Student: The target is a bacterial PqqD family protein: MAPSQVVVAASEQISCDLGGEEVILDLSTGVYYGLNPVGSRIWTLIQSPHPVQNIIDVLLSEYDVDRDECAREVFSFLSDLTERGLIKIES

The starting minibinder has 92 residues: SLKEEIIKKGKKDIEENKEEYKELMENYDPEKYHFKLIPSDRSEENARIIGIVIILVSKYALGILLEGLLSKEDLKEILKAYYEAAKELINQ

Folding the sequences together gives this model.
Amino acid sequence: MAPSQVVVAASEQISCDLGGEEVILDLSTGVYYGLNPVGSRIWTLIQSPHPVQNIIDVLLSEYDVDRDECAREVFSFLSDLTERGLIKIES
Amino acid sequence: SLKEEIIKKGKKDIEENKEEYKELMENYDPEKYHFKLIPSDRSEENARIIGIVIILVSKYALGILLEGLLSKEDLKEILKAYYEAAKELINQ
Repeated sequence: MAPSQVVVAASEQISCDLGGEEVILDLSTGVYYGLNPVGSRIWTLIQSPHPVQNIIDVLLSEYDVDRDECAREVFSFLSDLTERGLIKIES
Repeated sequence: SLKEEIIKKGKKDIEENKEEYKELMENYDPEKYHFKLIPSDRSEENARIIGIVIILVSKYALGILLEGLLSKEDLKEILKAYYEAAKELINQ
């Protein structure tokens, strides 16, 4: 996954904020996912197409974290969501 | 309505099985979805409430939704209703 790639949440699932945490139901598999507040922030951003670099920049502006570690964790998180079919990469 | 019946079933399940639900752990994998380098505000209590909601939806709503008999908006209303009922149970 590269910083210039654009990601967006897949349309096949339902998500709902429950007590400040996002719950995602994958309608195709019936599997549930829970996101912590930071993951939920990312999920909110990608409800519309977002370059991965923009997601990283938003987190760096909102949280006091190391730039390189933040980028690595964002890539890992988004790659995991892609493998689970929860997000799509737009060309 | 079907939405209202599904909500009633879940609430009845909670009322009849209070101790079982109070002892349940959430069924999602927090470490896969945590941003470990950024402080988390996640509440263990909220995670347990969400775990109960997921169980109830799986029991009473998911199959009906997959058959096309519930809208996505109806499911969101069911999720929120189950959340409030489970939250009330935990706070007893």

Where do they meet?

Tutor: Binder helices 3 and 4 cover the target's strands, including I14, C16, L18, V23, L25 and Y32, while a binder loop reaches toward target F77 and R84. All structures and binding outcomes here are computer predictions, not measurements. Each design is compared with the incumbent, the best so far.

Student: What does binder edit L79→M do? The leucine, in helix 4, grazes target C16 and L18.

Tutor: It comes out ahead in the prediction and becomes the incumbent. M79 rests against target C16 and V23, probably because its flexible chain reaches farther.

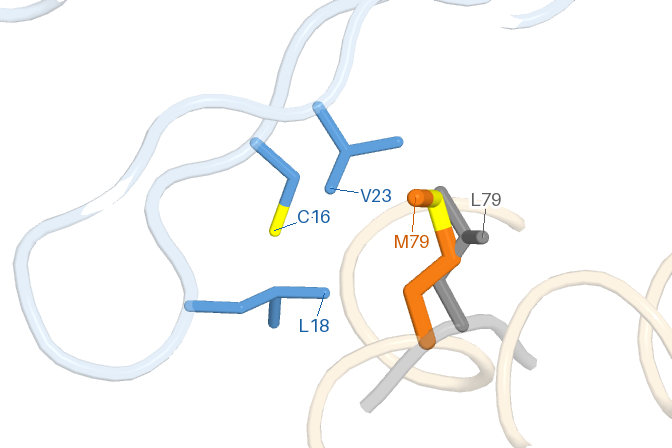
L79→M beside target C16, L18 and V23, with the old side chain gray, the new orange and target residues blue. These views use one predicted model apiece and draw its polar contacts as dashes; the discussion ignores those that don't recur across predictions.

Student: And Y33→R, S43→R and S58→A? In the loop, Y33 touches target Y33 and G34, and S43 brushes target E21. Helix 3's S58 hydrogen-bonds to target Y32.

Tutor: That design falls behind. Both arginines only skim the target, and binder positions 57 and 58 lose target Y32. Lost ring packing or the missing hydrogen bond could be responsible.

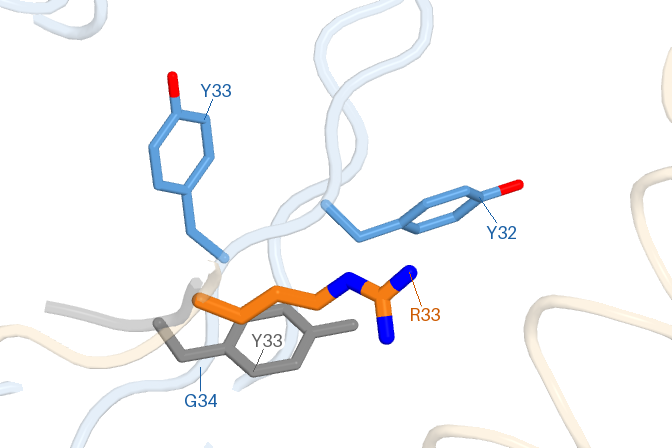
Y33→R, overlaid near target Y32, Y33 and G34.

Student: What about P30→F, S58→D and L75→I? Loop residue P30 has no steady partner, S58 bonds to target Y32, and helix 4's L75 touches target I14.

Tutor: The prediction puts it ahead, and all three edits carry forward. F30 lies against target Y33 and G34, and binder E31 gains a backbone hydrogen bond to that glycine. I75 keeps target I14, while D58 only grazes target Y32. Better loop seating may explain the gain, but no edit is isolated.

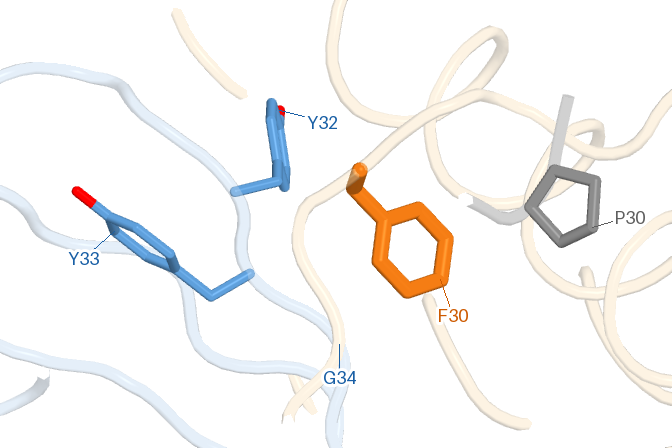
P30→F, overlaid near target Y32, Y33 and G34.

Student: Next is R42→P, at a loop arginine leaning on target E21.

Tutor: It comes out about level, so the incumbent stays. P42 has no steady contact, and binder F30 loses its partners too, suggesting these contacts are dispensable.

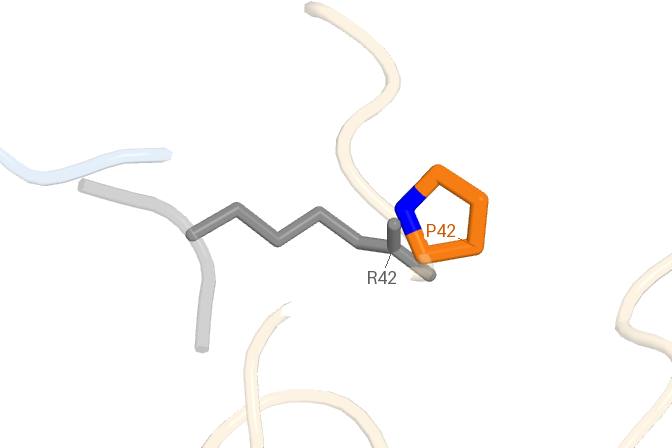
R42→P, with the old binder laid onto the new pose.

Student: How about F30→L, I50→W and Y83→L? F30 touches target Y33 and G34, helix 3's I50 target L18 and V23, and helix 4's Y83 target L18 and G19.

Tutor: This lands behind, with a shifted pose. W50 adds contacts, including a hydrogen bond to target L18's backbone, but L30 disengages and L83 keeps only target L18. The bulky tryptophan may push the binder out of position.

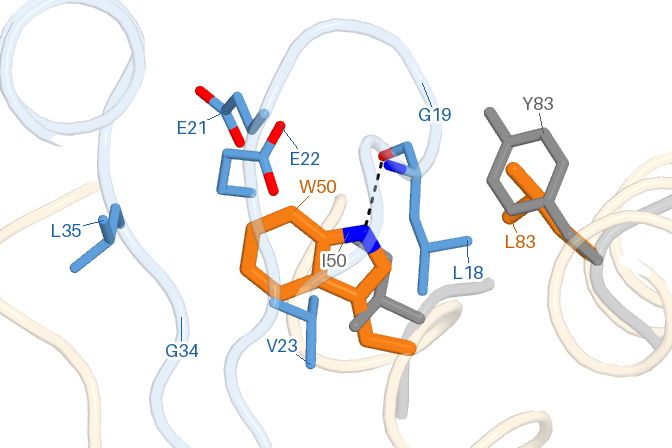
I50→W and Y83→L near target L18, G19, E21 and V23.

Student: And Y33→H, L62→I and Y83→V? Y33 sits among target L35, F77, D80, L81 and R84, hydrogen-bonding to the arginine. Helix 3's L62 meets target L25, and Y83 covers target L18 and G19.

Tutor: It comes out far behind. The pose moves, H33 loses contact, I62 just brushes target L25 and L27, and V83 retains only target L18. Thinner packing at several sites is the likely cost.

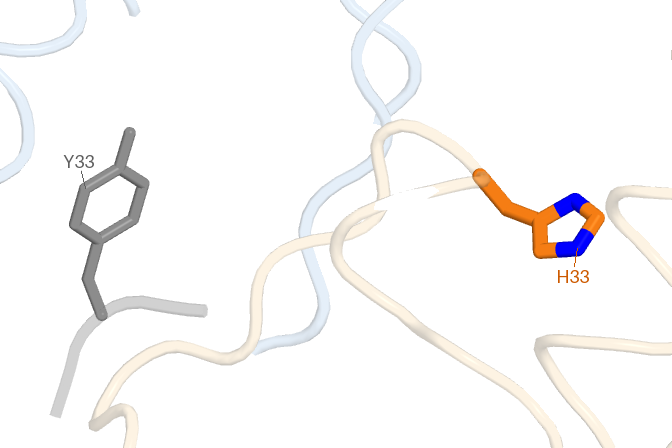
Y33→H, with the old binder laid onto the new pose.

Student: What of K32→N and K36→N in the loop, with V53→Y in helix 3? The originals lightly touch target G34, E73 and L18, respectively.

Tutor: The design trails far behind, and the prediction cannot place it reliably on the target. Tyrosine may be too large there, but there are no dependable contacts to check.

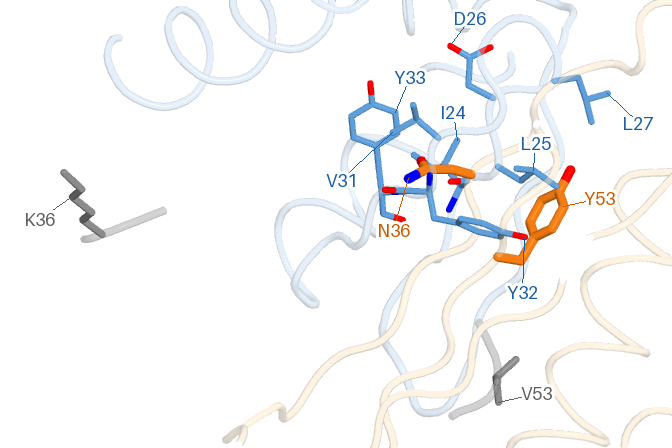
K36→N and V53→Y, laid onto the earlier pose near target L25, L27 and Y32.

Student: Then K32→N, Y33→Q and D58→V? K32 grazes target G34, Y33 occupies the patch around target F77 and R84, and D58 skims target Y32.

Tutor: Far behind in the prediction. Q33 makes a backbone hydrogen bond to target G34, but N32 and V58 hold nothing steadily. Binder V57 and L65 lose target Y32 and I14, so the damage seems to extend along helix 3.

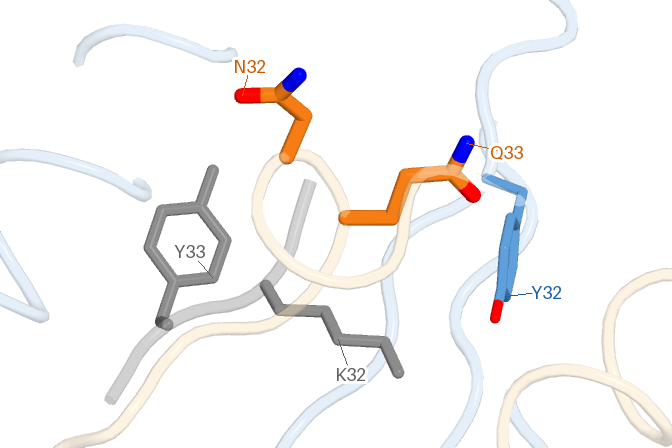
Y33→Q and K32→N, overlaid near target Y32.

Student: What does Y83→G do alone, where the ring covers target L18 and G19?

Tutor: It puts the design behind. G83 makes no lasting contact. The ring's packing probably matters, and glycine may also loosen the helix.

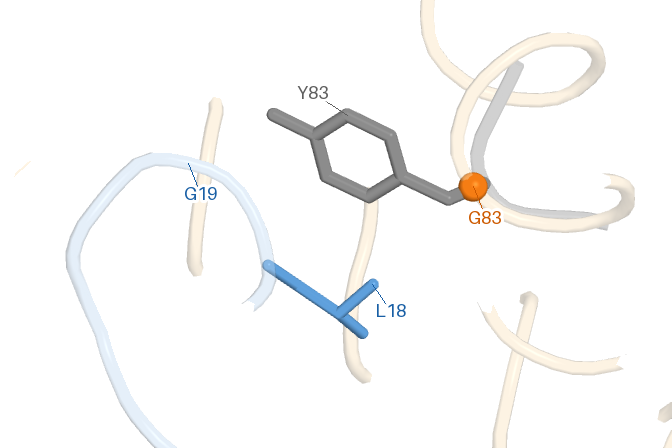
Y83→G beside target L18 and G19.

Student: And S40→M, I54→V and K80→R? Loop residue S40 brushes target N36 and P37, helix 3's I54 touches target V23 and Y32, and helix 4's K80 meets target C16.

Tutor: This comes out ahead and is the new incumbent. M40 settles against target N36, V54 keeps target Y32, and R80 keeps target C16. Binder D58 also closes onto target Y32. Longer reach from the loop or a snugger helix might help, though the edits share the credit.

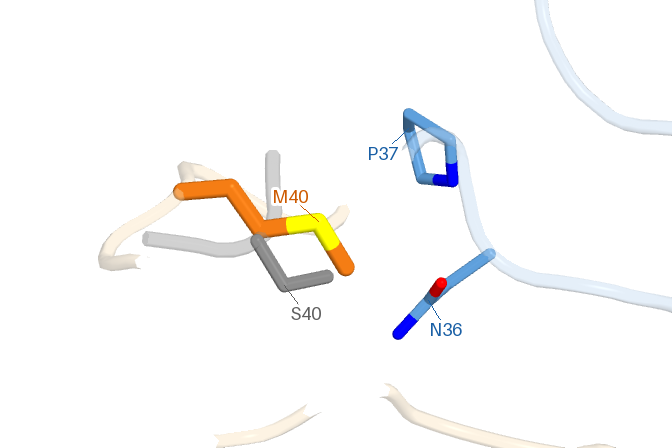
S40→M beside target N36 and P37.

Student: How about E31→Q, I38→P and N46→D? Loop residues E31 and I38 now lack steady partners. Helix 3's N46 hydrogen-bonds to target E21 and the backbone of target L18.

Tutor: The prediction places it behind. None of the new residues holds the target. Aspartate lacks asparagine's hydrogen-bond donor and may repel target E21, making it a plausible cause.

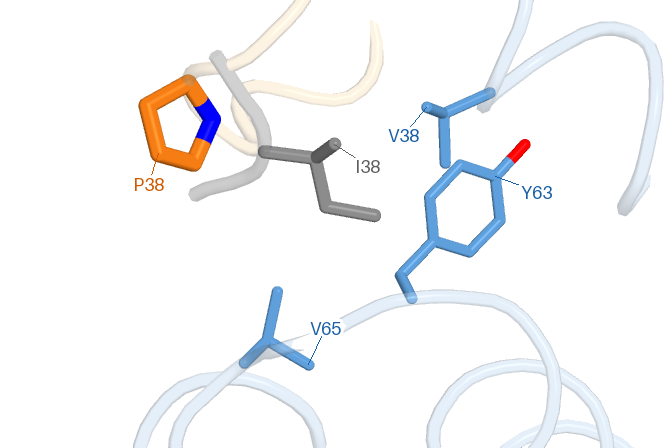
I38→P near target V38, Y63 and V65.

Student: Next are D58→P, L66→I and Y83→L. D58 rests on target Y32, helix 3's L66 grazes target L27, and Y83 touches target L18.

Tutor: That drops far behind. L83 keeps its partner, but P58 only skims target Y32, I66 loses contact and the pose shifts. Proline probably distorts helix 3, which would fit binder N46 and L65 losing contacts at opposite ends.

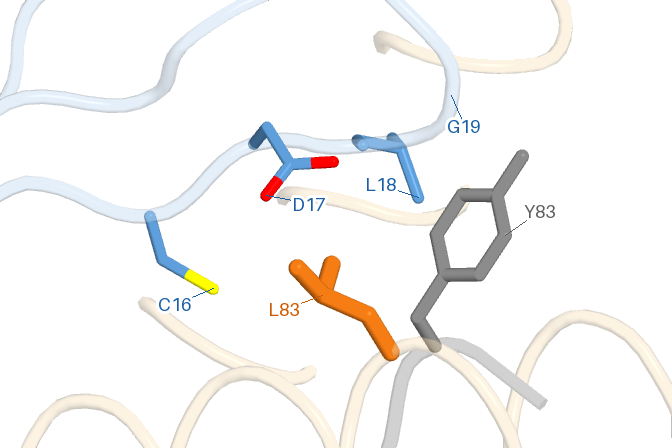
Y83→L near target C16, D17, L18 and G19.

Student: And K36→N, N46→G and D58→L? K36 has no steady contact, N46 bonds to target L18 and E21, and D58 meets target Y32.

Tutor: It also finishes far behind. N36 brushes target N36, G46 holds nothing, and L58 meets target G30. The pose shifts, and binder V53, V57 and L62 lose their partners, suggesting helix 3 is unseated.

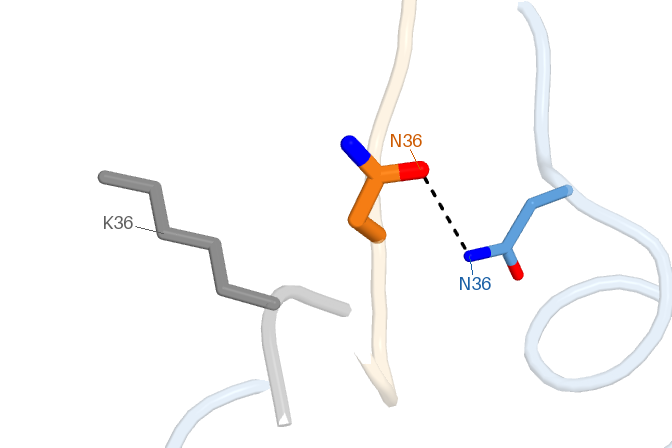
K36→N, overlaid beside target N36.

Student: What about Y33→Q, N46→E and V53→A? Y33 lacks a steady partner in this incumbent, N46 bonds to target L18 and E21, and V53 touches target L18.

Tutor: The incumbent stays ahead. Q33 and A53 make no lasting contact, and E46 merely grazes target L18, G19 and E21. A looser hold around that leucine is the likely reason.

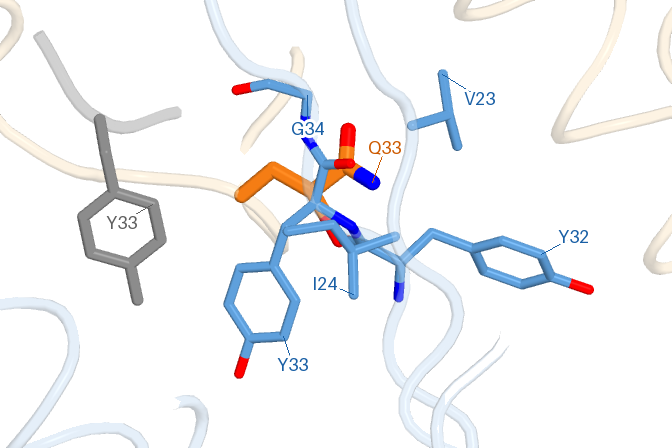
Y33→Q, overlaid near target Y32, Y33 and G34.

Student: Then H34→T, F35→W and K72→Y? Neither loop residue has a steady contact now. Helix 4's K72 hydrogen-bonds to the backbone of target S11 and Q13 and lies against target I14.

Tutor: This one comes out behind. T34 brushes target N36, W35 reaches target F77, and Y72 touches target I14 and L27. The added packing perhaps cannot replace lysine's hydrogen bonds.

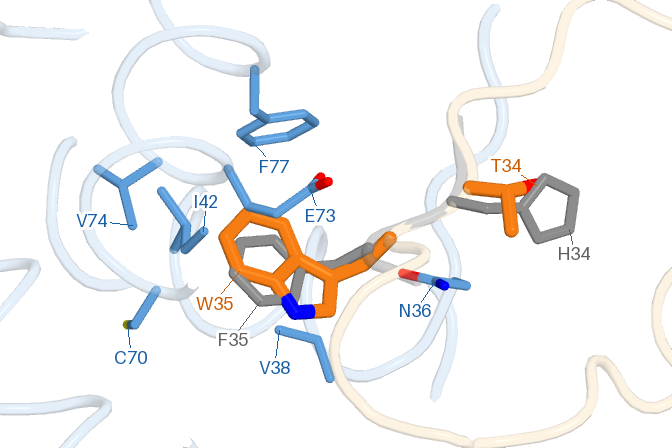
F35→W and H34→T near target N36, V38 and F77.

Student: What does I50→M do, where isoleucine touches target L18 and V23?

Tutor: The two designs are roughly even, so I50 stays. M50 keeps target L18 and trades target V23 for E21, apparently a fair exchange for a similarly sized nonpolar chain.

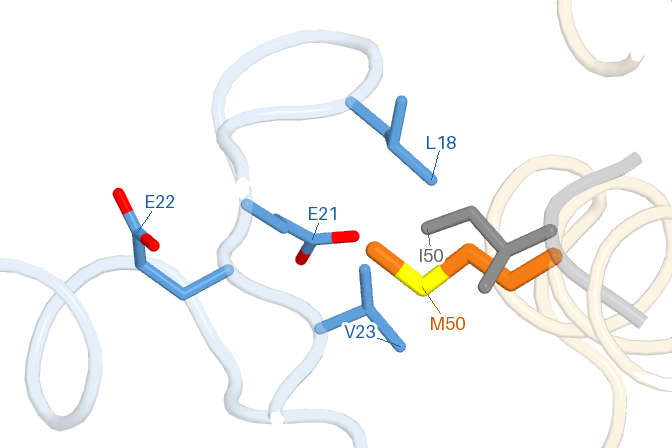
I50→M beside target L18, E21, E22 and V23.

Student: And Y33→E, F35→Q and L37→Y, all at loop positions without steady contacts?

Tutor: They leave the design behind in the prediction. E33 stays unengaged, Q35 grazes target V31, and Y37 meets target G34. Target L18 loses binder V53 but gains binder M79. These contacts do not clearly explain the result.

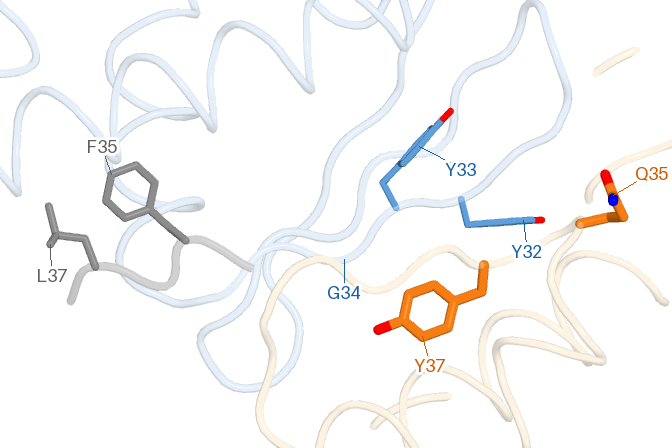
F35→Q and L37→Y, overlaid near target Y32, Y33 and G34.

Student: Which design is best overall?

Tutor: The incumbent carrying P30→F, S40→M, I54→V, S58→D, L75→I, L79→M and K80→R. It comes out far ahead of the start, with a confidently predicted interface: SLKEEIIKKGKKDIEENKEEYKELMENYDFEKYHFKLIPMDRSEENARIIGIVVILVDKYALGILLEGLLSKEDIKEIMRAYYEAAKELINQ

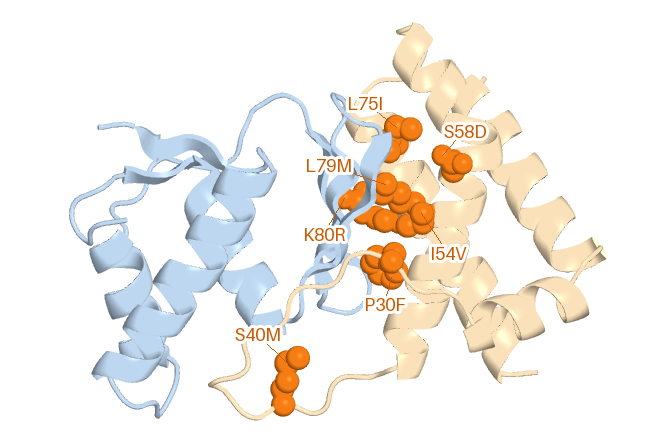
The final complex, with the target pale blue, the binder pale orange and side chains that differ from the start as orange spheres.

Student: So what does this target want from a binder?

Tutor: The predictions favor two helices laying mostly nonpolar side chains across its strands. On helix 3, I50 and V53 cover target L18, V54, V57 and D58 meet target Y32, and L62 and L65 reach target L25, L27 and I14. On helix 4, I75, K76, M79 and R80 cover target I14 and C16. Single edits give the clearest evidence: methionine over leucine at 79, tyrosine over glycine at 83, and either isoleucine or methionine at 50.

They also appear to favor hydrogen-bond donors at the edges, binder N46 and K72, and methionine at 40 against target N36, though that evidence comes from combined edits. The loop's contacts vary between predictions, so they are a less certain guide. Designs with proline or glycine in the contact helices, an acid at 46, or a large aromatic at 50 or 53 all fall behind, usually alongside other edits, so the predictions favor avoiding those choices.